# Mutating a minibinder against 2-oxoglutarate dehydrogenase E1

The target is 2-oxoglutarate dehydrogenase E1 from Bacillales.

Target sequence: MKVLTMKQPWASLFALREAEYETRTWKTAYRGALAIHTSQKIDVKACRRKNVSELLGRHGYSEENLPAGQIIAVCTLVDCFKVIDHSESGAVLENGVIISGQELYLGDYRIGCYAWQVSGMEILKEPIPAKGRLGLWEYPL

Starting binder sequence: QSYFYGLTEEEQEELVKAILEDLEDLIEEYGEDAPEIRRYYYRIRNASPKEAIRIFEEFNEKYA

Here is the predicted structure of the unmutated complex.
């Protein structure tokens, strides 16, 4: 299965569907099963931002109990959309979707970045310890 | 597809900042095992915005 490594707290917020998209500076042609892996390090500064801390708290998370270095969820990668513009309503994706509010706050929507759309997110009952790698990497699941 | 297509100079500069932030995270996580990440980081940081984006496309073709 292809695996994407994400920095915390973004990996957990994505697995919990507080964000619908994962943002990257690169795209992929890959479509299909995708596992979400958390990096070893936690972005403590990000965890302490008021809106992020509040979202984590709703799910019983803080910088102290977030999973690290683990595969935490599986989903399906369904598309990648380029950020083509900013409007007063939010970031504009190439498929015409406008990103605003919490979604805009939880990602990097600079023009030229990509929003990765997933479906069928399932949080693993038993997370799998693993070392992360660059890009989309393989793990036998 | 080229990352710089249709971008203003200001948008290219902002995208390069995003790229450098991503590479800094990769260096922190993998820099000891993959020293080429630092070499790409400095090539990108020292280039014009258009050239930086092209160099990052090269990086992604090899390592993403």
């Amino acid at each position: 299965m292809k695996v994407l490594t994400m920095k915390q707290p973004w990996a957990s917020l994505f697995a919990l569907r507080e964000a619908e998209y994962e943002t990257r500076t690169w795209k992929t042609a890959y479509r299909g099963a995708l596992a979400i892996h958390t990096s070893q390090k936690i972005d403590v500064k990000a965890c302490r931002r008021k809106n992020v801390s509040e979202l984590l708290g709703r799910h019983g998370y803080s910088e102290e109990n977030l999973p690290a270095g683990q595969i935490i969820a599986v989903c399906t990668l369904v598309d990648c959309f380029k950020v083509i513009d900013h409007s007063e309503s939010g970031a504009v994706l190439e498929n015409g979707v406008i990103i605003s509010g919490q979604e805009l706050y939880l990602g990097d929507y600079r023009i030229g970045c990509y929003a990765w759309q997933v479906s069928g997110m399932e949080i693993l009952k038993e997370p799998i310890p693993a070392k992360g790698r660059l890009g989309l990497w393989e793990y036998p699941l | 597809q080229s990352y710089f297509y249709g971008l203003t100079e200001e948008e290219q500069e902002e995208l390069v900042k995003a790229i450098l932030e991503d590479l800094e995270d990769l260096i922190e996580e993998y820099g000891e095992d993959a020293p080429e990440i630092r070499r790409y980081y400095y090539r990108i940081r020292n280039a014009s915005p258009k050239e930086a984006i092209r160099i990052f496309e090269e990086f992604n073709e090899k390592y993403a």

All structures here are modeled, so every effect on binding is a prediction rather than a measurement.

## Mutant 1

The binder receives p.Asp25Asn, p.Leu26Phe, p.Glu28Asp and p.Phe56Leu. In its first helix, Asp25 and Glu28 form salt bridges with target Lys7 and Lys41, and Leu26 touches target Leu134. Phe56, in helix 3, meets target Thr25.

The mutant is a far poorer predicted binder and is dropped. It cannot be placed reliably on the target, so contacts offer no explanation.

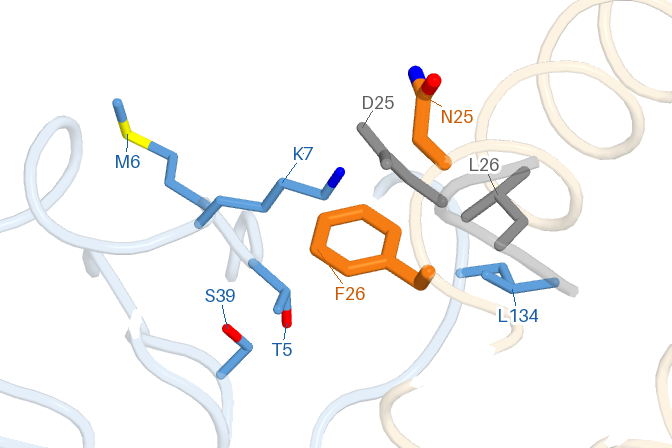
Binder p.Asp25Asn and p.Leu26Phe (old side chains gray, new orange) near target Lys7 and Leu134 (blue). Throughout, dashed lines are the polar contacts of just the one model drawn; the discussion ignores those that don't recur across predictions.

## Mutant 2

The mutations are p.Ser2Val, p.Glu14Asp, p.Leu15Met and p.Tyr63Arg. Binder Leu15 rests on target Gly112, Glu14 and Tyr63 only graze the surface, and Ser2 has no stable partner.

Predicted binding is essentially unchanged, and the parent sequence stays. Met15 reaches target Thr25 and Ile111 through Cys113, while Arg63 forms a backbone hydrogen bond with target Leu136. These added contacts bring no net benefit.

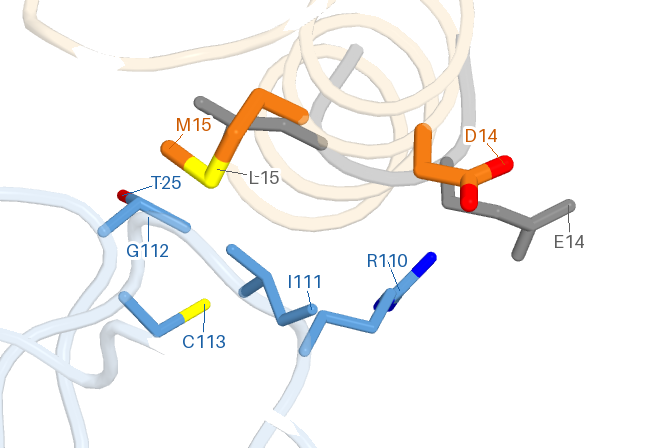
Binder p.Leu15Met and p.Glu14Asp beside target Thr25 and Arg110 through Cys113.

## Mutant 3

This mutant combines p.Leu15Phe and p.Ala18Val in helix 1 with p.Phe56Tyr and p.Asn60Ala in helix 3. The old residues touch target Gly112, Arg110, Thr25 and Trp26, respectively.

It outperforms in silico and becomes the parent sequence. Phe15 covers target Thr25, Gly112 and Cys113, Tyr56 adds a hydrogen bond to that threonine, and Val18 and Ala60 retain the earlier partners. Fuller enclosure of target Thr25 may explain the gain, though no mutation is tested alone.

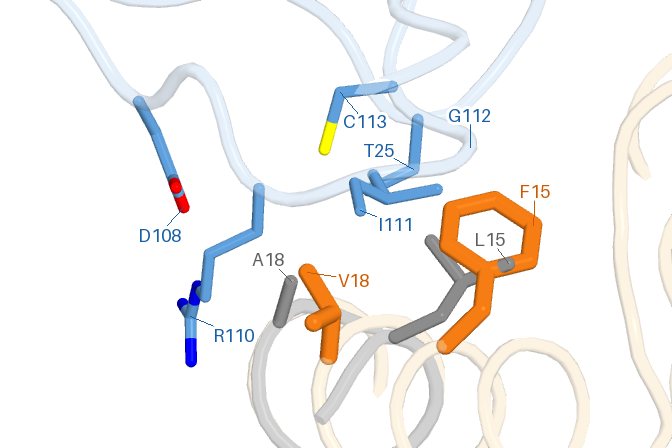
Binder p.Leu15Phe and p.Ala18Val with target Thr25, Arg110, Gly112 and Cys113.

## Mutant 4

Next come p.Gln1Asn, p.Leu26Thr and p.Glu29Lys. Binder Gln1 has no lasting contact, Leu26 lies against target Leu134, and Glu29 brushes target Lys7 and Ser39.

The mutant is about level by the score and is not kept. Thr26 still meets target Leu134, suggesting that leucine is dispensable here. Lys29 sits against the like-charged target Lys7 without an evident net cost.

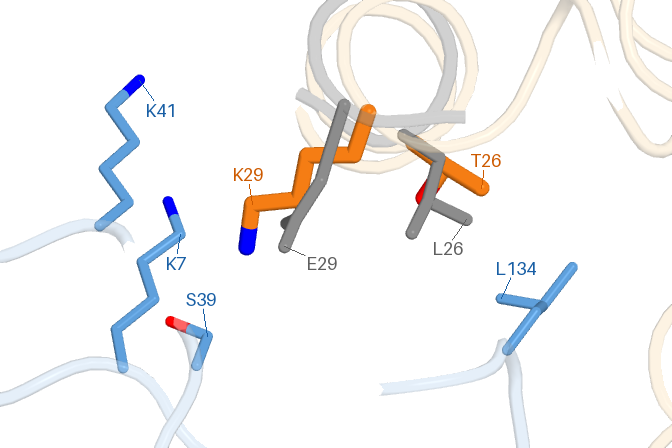
Binder p.Glu29Lys and p.Leu26Thr near target Lys7, Ser39 and Leu134.

## Mutant 5

Helix 1 takes p.Glu14Asn, p.Leu26Asp and p.Tyr30Phe. Binder Glu14 lacks a stable partner, Leu26 touches target Leu134, and Tyr30 lies along the target's Gly132–Leu134 loop.

The result is predicted to bind better, and all three mutations carry forward. Asp26 and Phe30 keep the same partners, while binder Glu29 gains a hydrogen bond to target Ser39. Removing the tyrosine hydroxyl may let the ring settle more comfortably, but the contacts do not single out a cause.

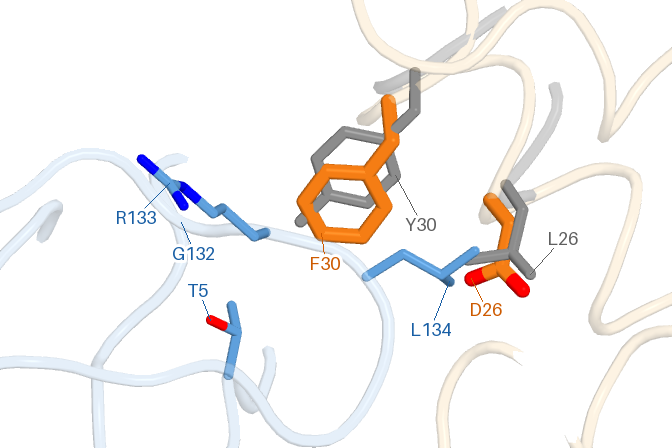
Binder p.Tyr30Phe and p.Leu26Asp with target Thr5 and Gly132 through Leu134.

## Mutant 6

The set is p.Glu11Ala, p.Glu21Tyr, p.Asp26Glu and p.Phe59Tyr. Binder Glu11 touches target Ile111, Glu21 forms a salt bridge with target Arg110, and Asp26 and Phe59 both meet target Leu134.

Together these are expected to hurt, so the parent sequence stands. Tyr21 finds no partner, and Ala11 and Tyr59 only skim the target. The lost charge pair and thinner packing probably contribute.

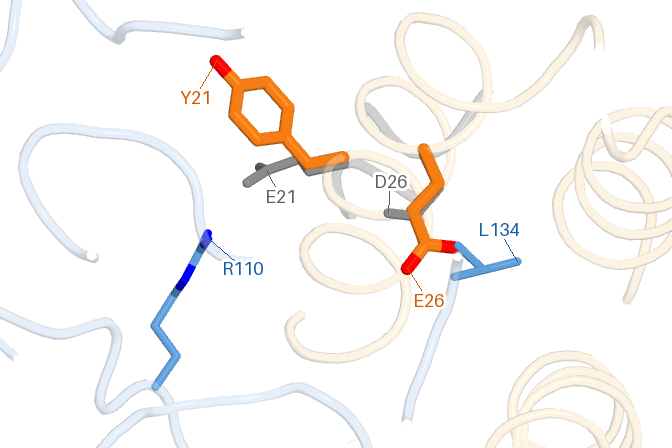
Binder p.Asp26Glu and p.Glu21Tyr near target Arg110 and Leu134.

## Mutant 7

Here p.Gln1Met and p.Val18Asp join the reversions p.Phe30Tyr and p.Tyr56Phe. Binder Val18 contacts target Arg110, Phe30 covers target Gly132–Leu134, and Tyr56 hydrogen-bonds to target Thr25.

The mutant underperforms badly in silico and is discarded. No dependable model of the complex emerges, which leaves the cause open.

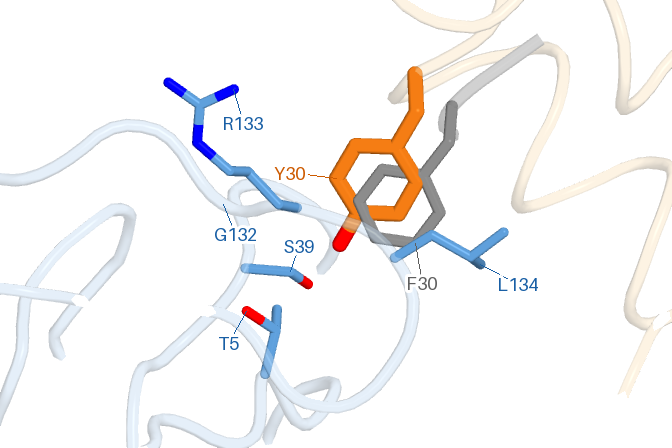
Binder p.Phe30Tyr with target Thr5, Ser39 and Gly132 through Leu134.

## Mutant 8

This mutant carries p.Tyr5Asp, p.Asp25Gln, p.Asp26Tyr and p.Phe30Leu. Binder Tyr5 grazes target Lys82, Asp25 pairs with target Lys7, and Asp26 and Phe30 share target Leu134.

It is predicted to bind far worse and is set aside. Gln25 trades the salt bridge for a hydrogen bond, and Leu30 scarcely reaches the target loop. These losses plausibly outweigh a new hydrogen bond from Tyr26 to target Arg24.

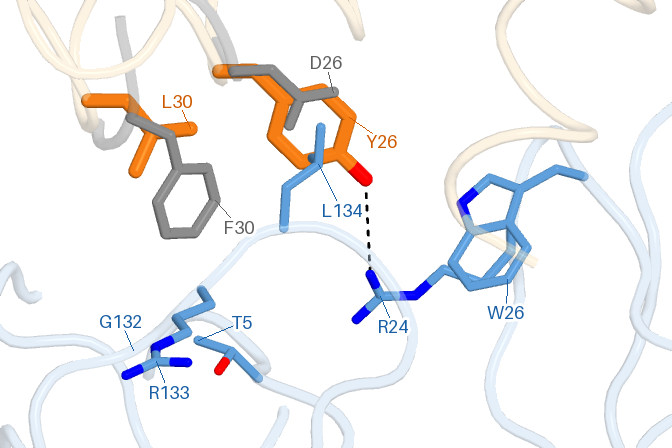
Binder p.Phe30Leu and p.Asp26Tyr near target Arg24, Trp26 and Leu134.

## Mutant 9

Three rings are tried in helix 1: p.Glu11Phe, p.Phe15His and p.Glu21Trp. Binder Glu11 meets target Ile111, Phe15 spans target Thr25, Gly112 and Cys113, and Glu21 pairs with target Arg110.

A poorer predicted binder results, and the parent sequence remains. Phe11 preserves its contact, but His15 keeps only target Gly112, and Trp21 leans on the arginine without balancing its charge. Reduced coverage and the missing salt bridge are likely costs.

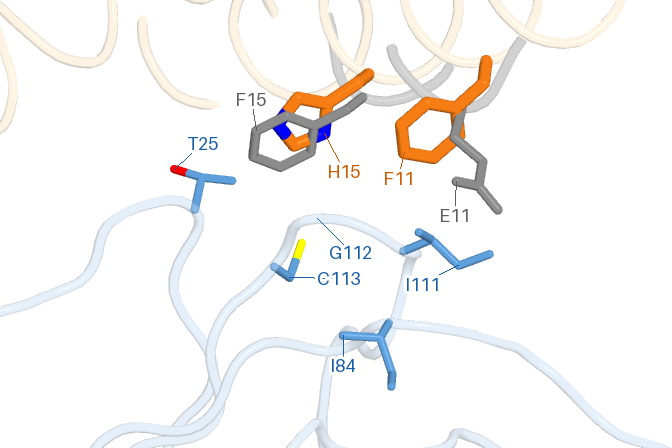
Binder p.Phe15His and p.Glu11Phe beside target Thr25 and Ile111 through Cys113.

## Mutant 10

The mutations are p.Phe30Met, p.Asp33Tyr and p.Phe59Ile. Both binder phenylalanines touch target Leu134, and Asp33 forms a salt bridge with target Lys131.

By the score this mutant is far inferior, and it is dropped. Met30 keeps the loop contacts, Tyr33 touches the lysine without a charge pair, and Ile59 loses its hold. The target loop may prefer broad, rigid rings at binder positions 30 and 59.

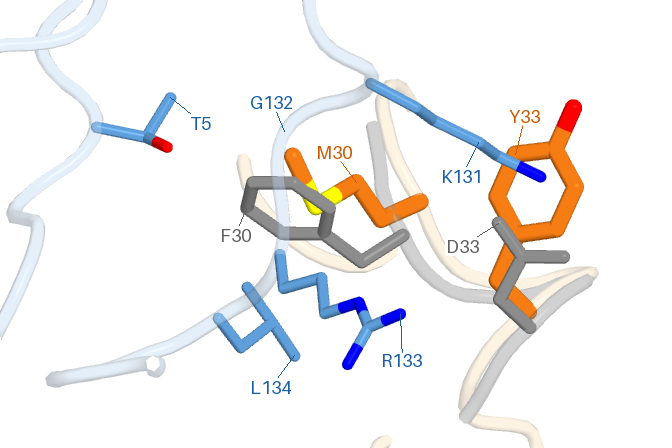
Binder p.Phe30Met and p.Asp33Tyr along target Lys131 through Leu134.

## Mutant 11

This combination is p.Asp25Glu, p.Phe30Ile and p.Tyr56Asn. The old residues engage target Lys7, Gly132–Leu134 and Thr25, respectively.

It is expected to hurt substantially and is not adopted. Glu25 loses the salt bridge despite keeping its charge, Ile30 misses target Gly132, and Asn56 bonds to the backbone of target Thr25 without the ring's packing. Side-chain length and shape appear to matter alongside chemical class.

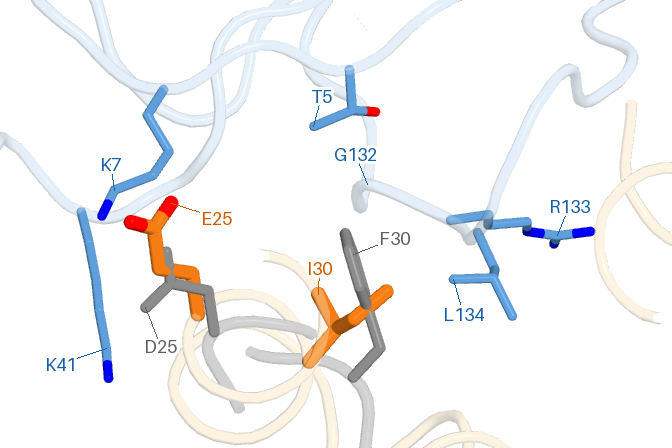
Binder p.Phe30Ile and p.Asp25Glu near target Lys7 and Gly132 through Leu134.

## Mutant 12

The reversions p.Phe15Leu, p.Phe30Tyr and p.Tyr56Phe accompany p.Val18Ser. Binder Phe15 and Tyr56 both contact target Thr25, Phe30 covers target Gly132–Leu134, and Val18 meets target Arg110.

The mutant is a much poorer predicted binder, leaving the parent sequence in place. Ser18 hydrogen-bonds to target Asp108 and Arg110, and Tyr30 keeps the loop. However, target Thr25 loses packing from binder positions 15 and 22 and its hydrogen bond from position 56, which may account for the decline.

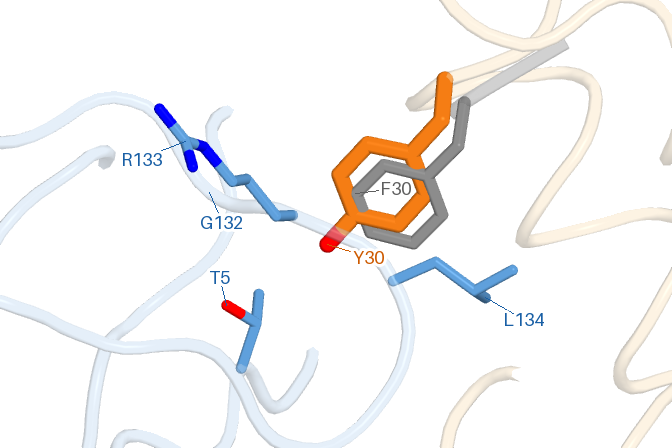
Binder p.Phe30Tyr beside target Thr5 and Gly132 through Leu134.

## Mutant 13

The binder takes p.Phe4Ala, p.Glu28Asp and p.Arg45Lys. Glu28 pairs with target Lys41, while Phe4 in the N-terminal loop and Arg45 in helix 2 have no lasting target contacts.

This mutant is superior by the score and becomes the parent sequence. Asp28 keeps the salt bridge, Ala4 brushes target Lys82, and Lys45 stays unengaged. Binder Gln1 and Tyr3 gain hydrogen bonds to target Lys27, and Tyr3 settles against target Trp26. Removing a bulky neighbor may let the loop approach, though that mutation is not isolated.

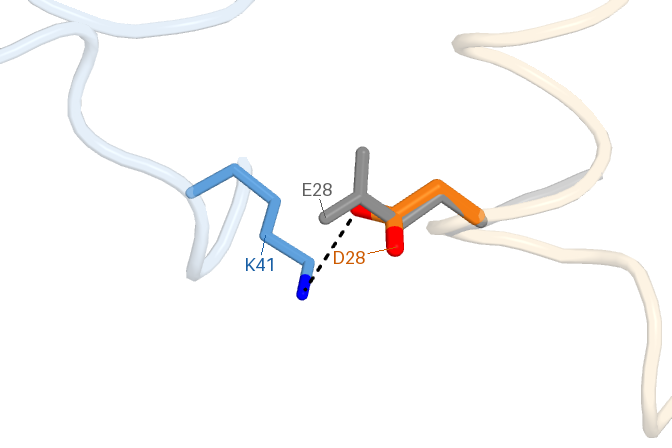
Binder p.Glu28Asp with target Lys41.

## Mutant 14

Next are p.Tyr5Phe, p.Asp26Ser and p.Tyr63Phe. Binder Tyr5 and Tyr63 hydrogen-bond through their backbones to target Lys82 and Leu136, and Asp26 touches target Leu134.

The prediction hardly moves, and the parent sequence is retained. Both backbone bonds survive, presumably because neither needs a hydroxyl. Phe63 adds contact with target Trp26 and Gly135, while Ser26 draws back from the leucine.

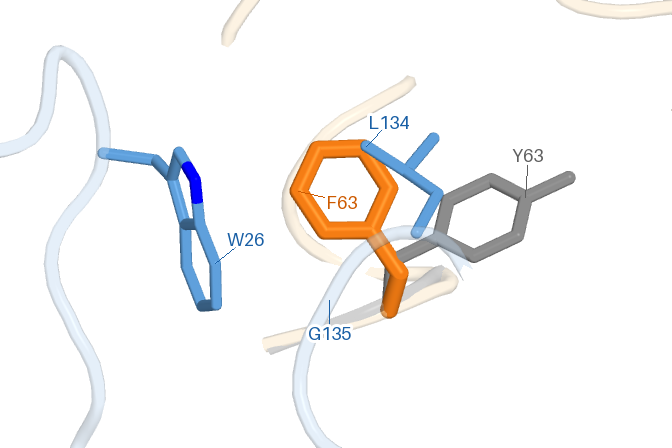
Binder p.Tyr63Phe near target Trp26, Leu134 and Gly135.

## Mutant 15

This mutant has p.Gln1Thr, p.Asp22Ser and p.Asp33Gly. Binder Gln1 bonds through its backbone to target Lys27, Asp22 hydrogen-bonds to target Thr25, and Asp33 pairs with target Lys131.

It roughly ties the parent sequence in silico and is not kept. Thr1 and Ser22 preserve the hydrogen bonds. Gly33 gives up the salt bridge, which therefore seems dispensable in this setting.

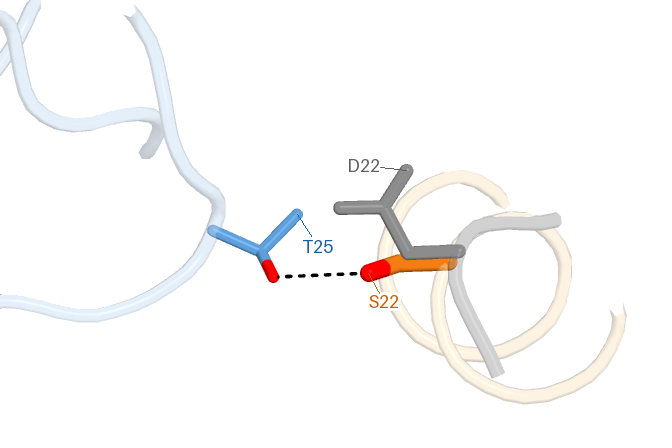
Binder p.Asp22Ser with target Thr25.

## Mutant 16

The mutations are p.Tyr3Asp, p.Asp28Leu, p.Phe30Asn and p.Tyr56His. Binder Tyr3 nestles against target Trp26, Lys27 and Tyr114. Asp28 pairs with target Lys41, Phe30 covers target Thr5 and Gly132–Leu134, and Tyr56 bonds to target Thr25.

The mutant is predicted to bind worse and is dropped. Asp3 and Leu28 disengage, Asn30 only grazes target Leu134, and His56 keeps packing but loses the hydrogen bond. Any of these losses could contribute.

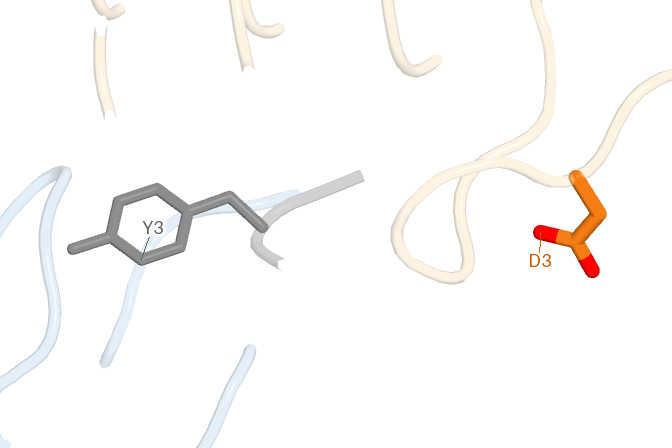
Binder p.Tyr3Asp, with the old binder laid onto the new pose and no target residue near enough to draw.

## The best design

Mutant 13, which also inherits the mutations of mutants 3 and 5, is the best overall. It is predicted to bind far better than the starting design, with a confidently modeled interface.

Final binder sequence: QSYAYGLTEEEQENFVKVILEDLEDDIDEFGEDAPEIRRYYYRIKNASPKEAIRIYEEFAEKYA

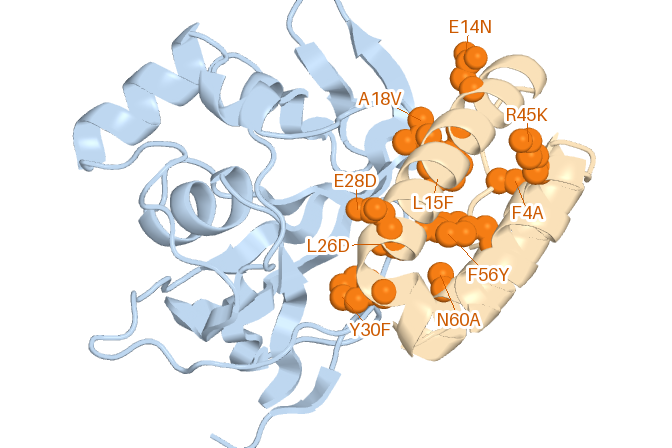
The final complex, with the target pale blue, the binder pale orange and side chains that differ from the start as orange spheres.

## What the predictions favor

The predictions favor aromatic side chains against the target's loops. Binder Phe15 and Tyr56 surround target Thr25, supported by Val18 and a small hydrogen-bonding residue at position 22. Binder Phe30 and Phe59 meet target Leu134, and Tyr3 lies against target Trp26 and Lys27. Acidic binder residues Glu21, Asp25 and Asp28 complement target Arg110, Lys7 and Lys41.

Binder positions 1, 5 and 63 hydrogen-bond through the backbone and appear tolerant of substitution, while position 26 accepts small polar residues.

The models argue against replacing Phe30, reducing the rings at positions 15 and 56, or disturbing the salt bridges at positions 21 and 25. Every mutant that does so underperforms in silico, although each carries other mutations, so these individual preferences remain inferences.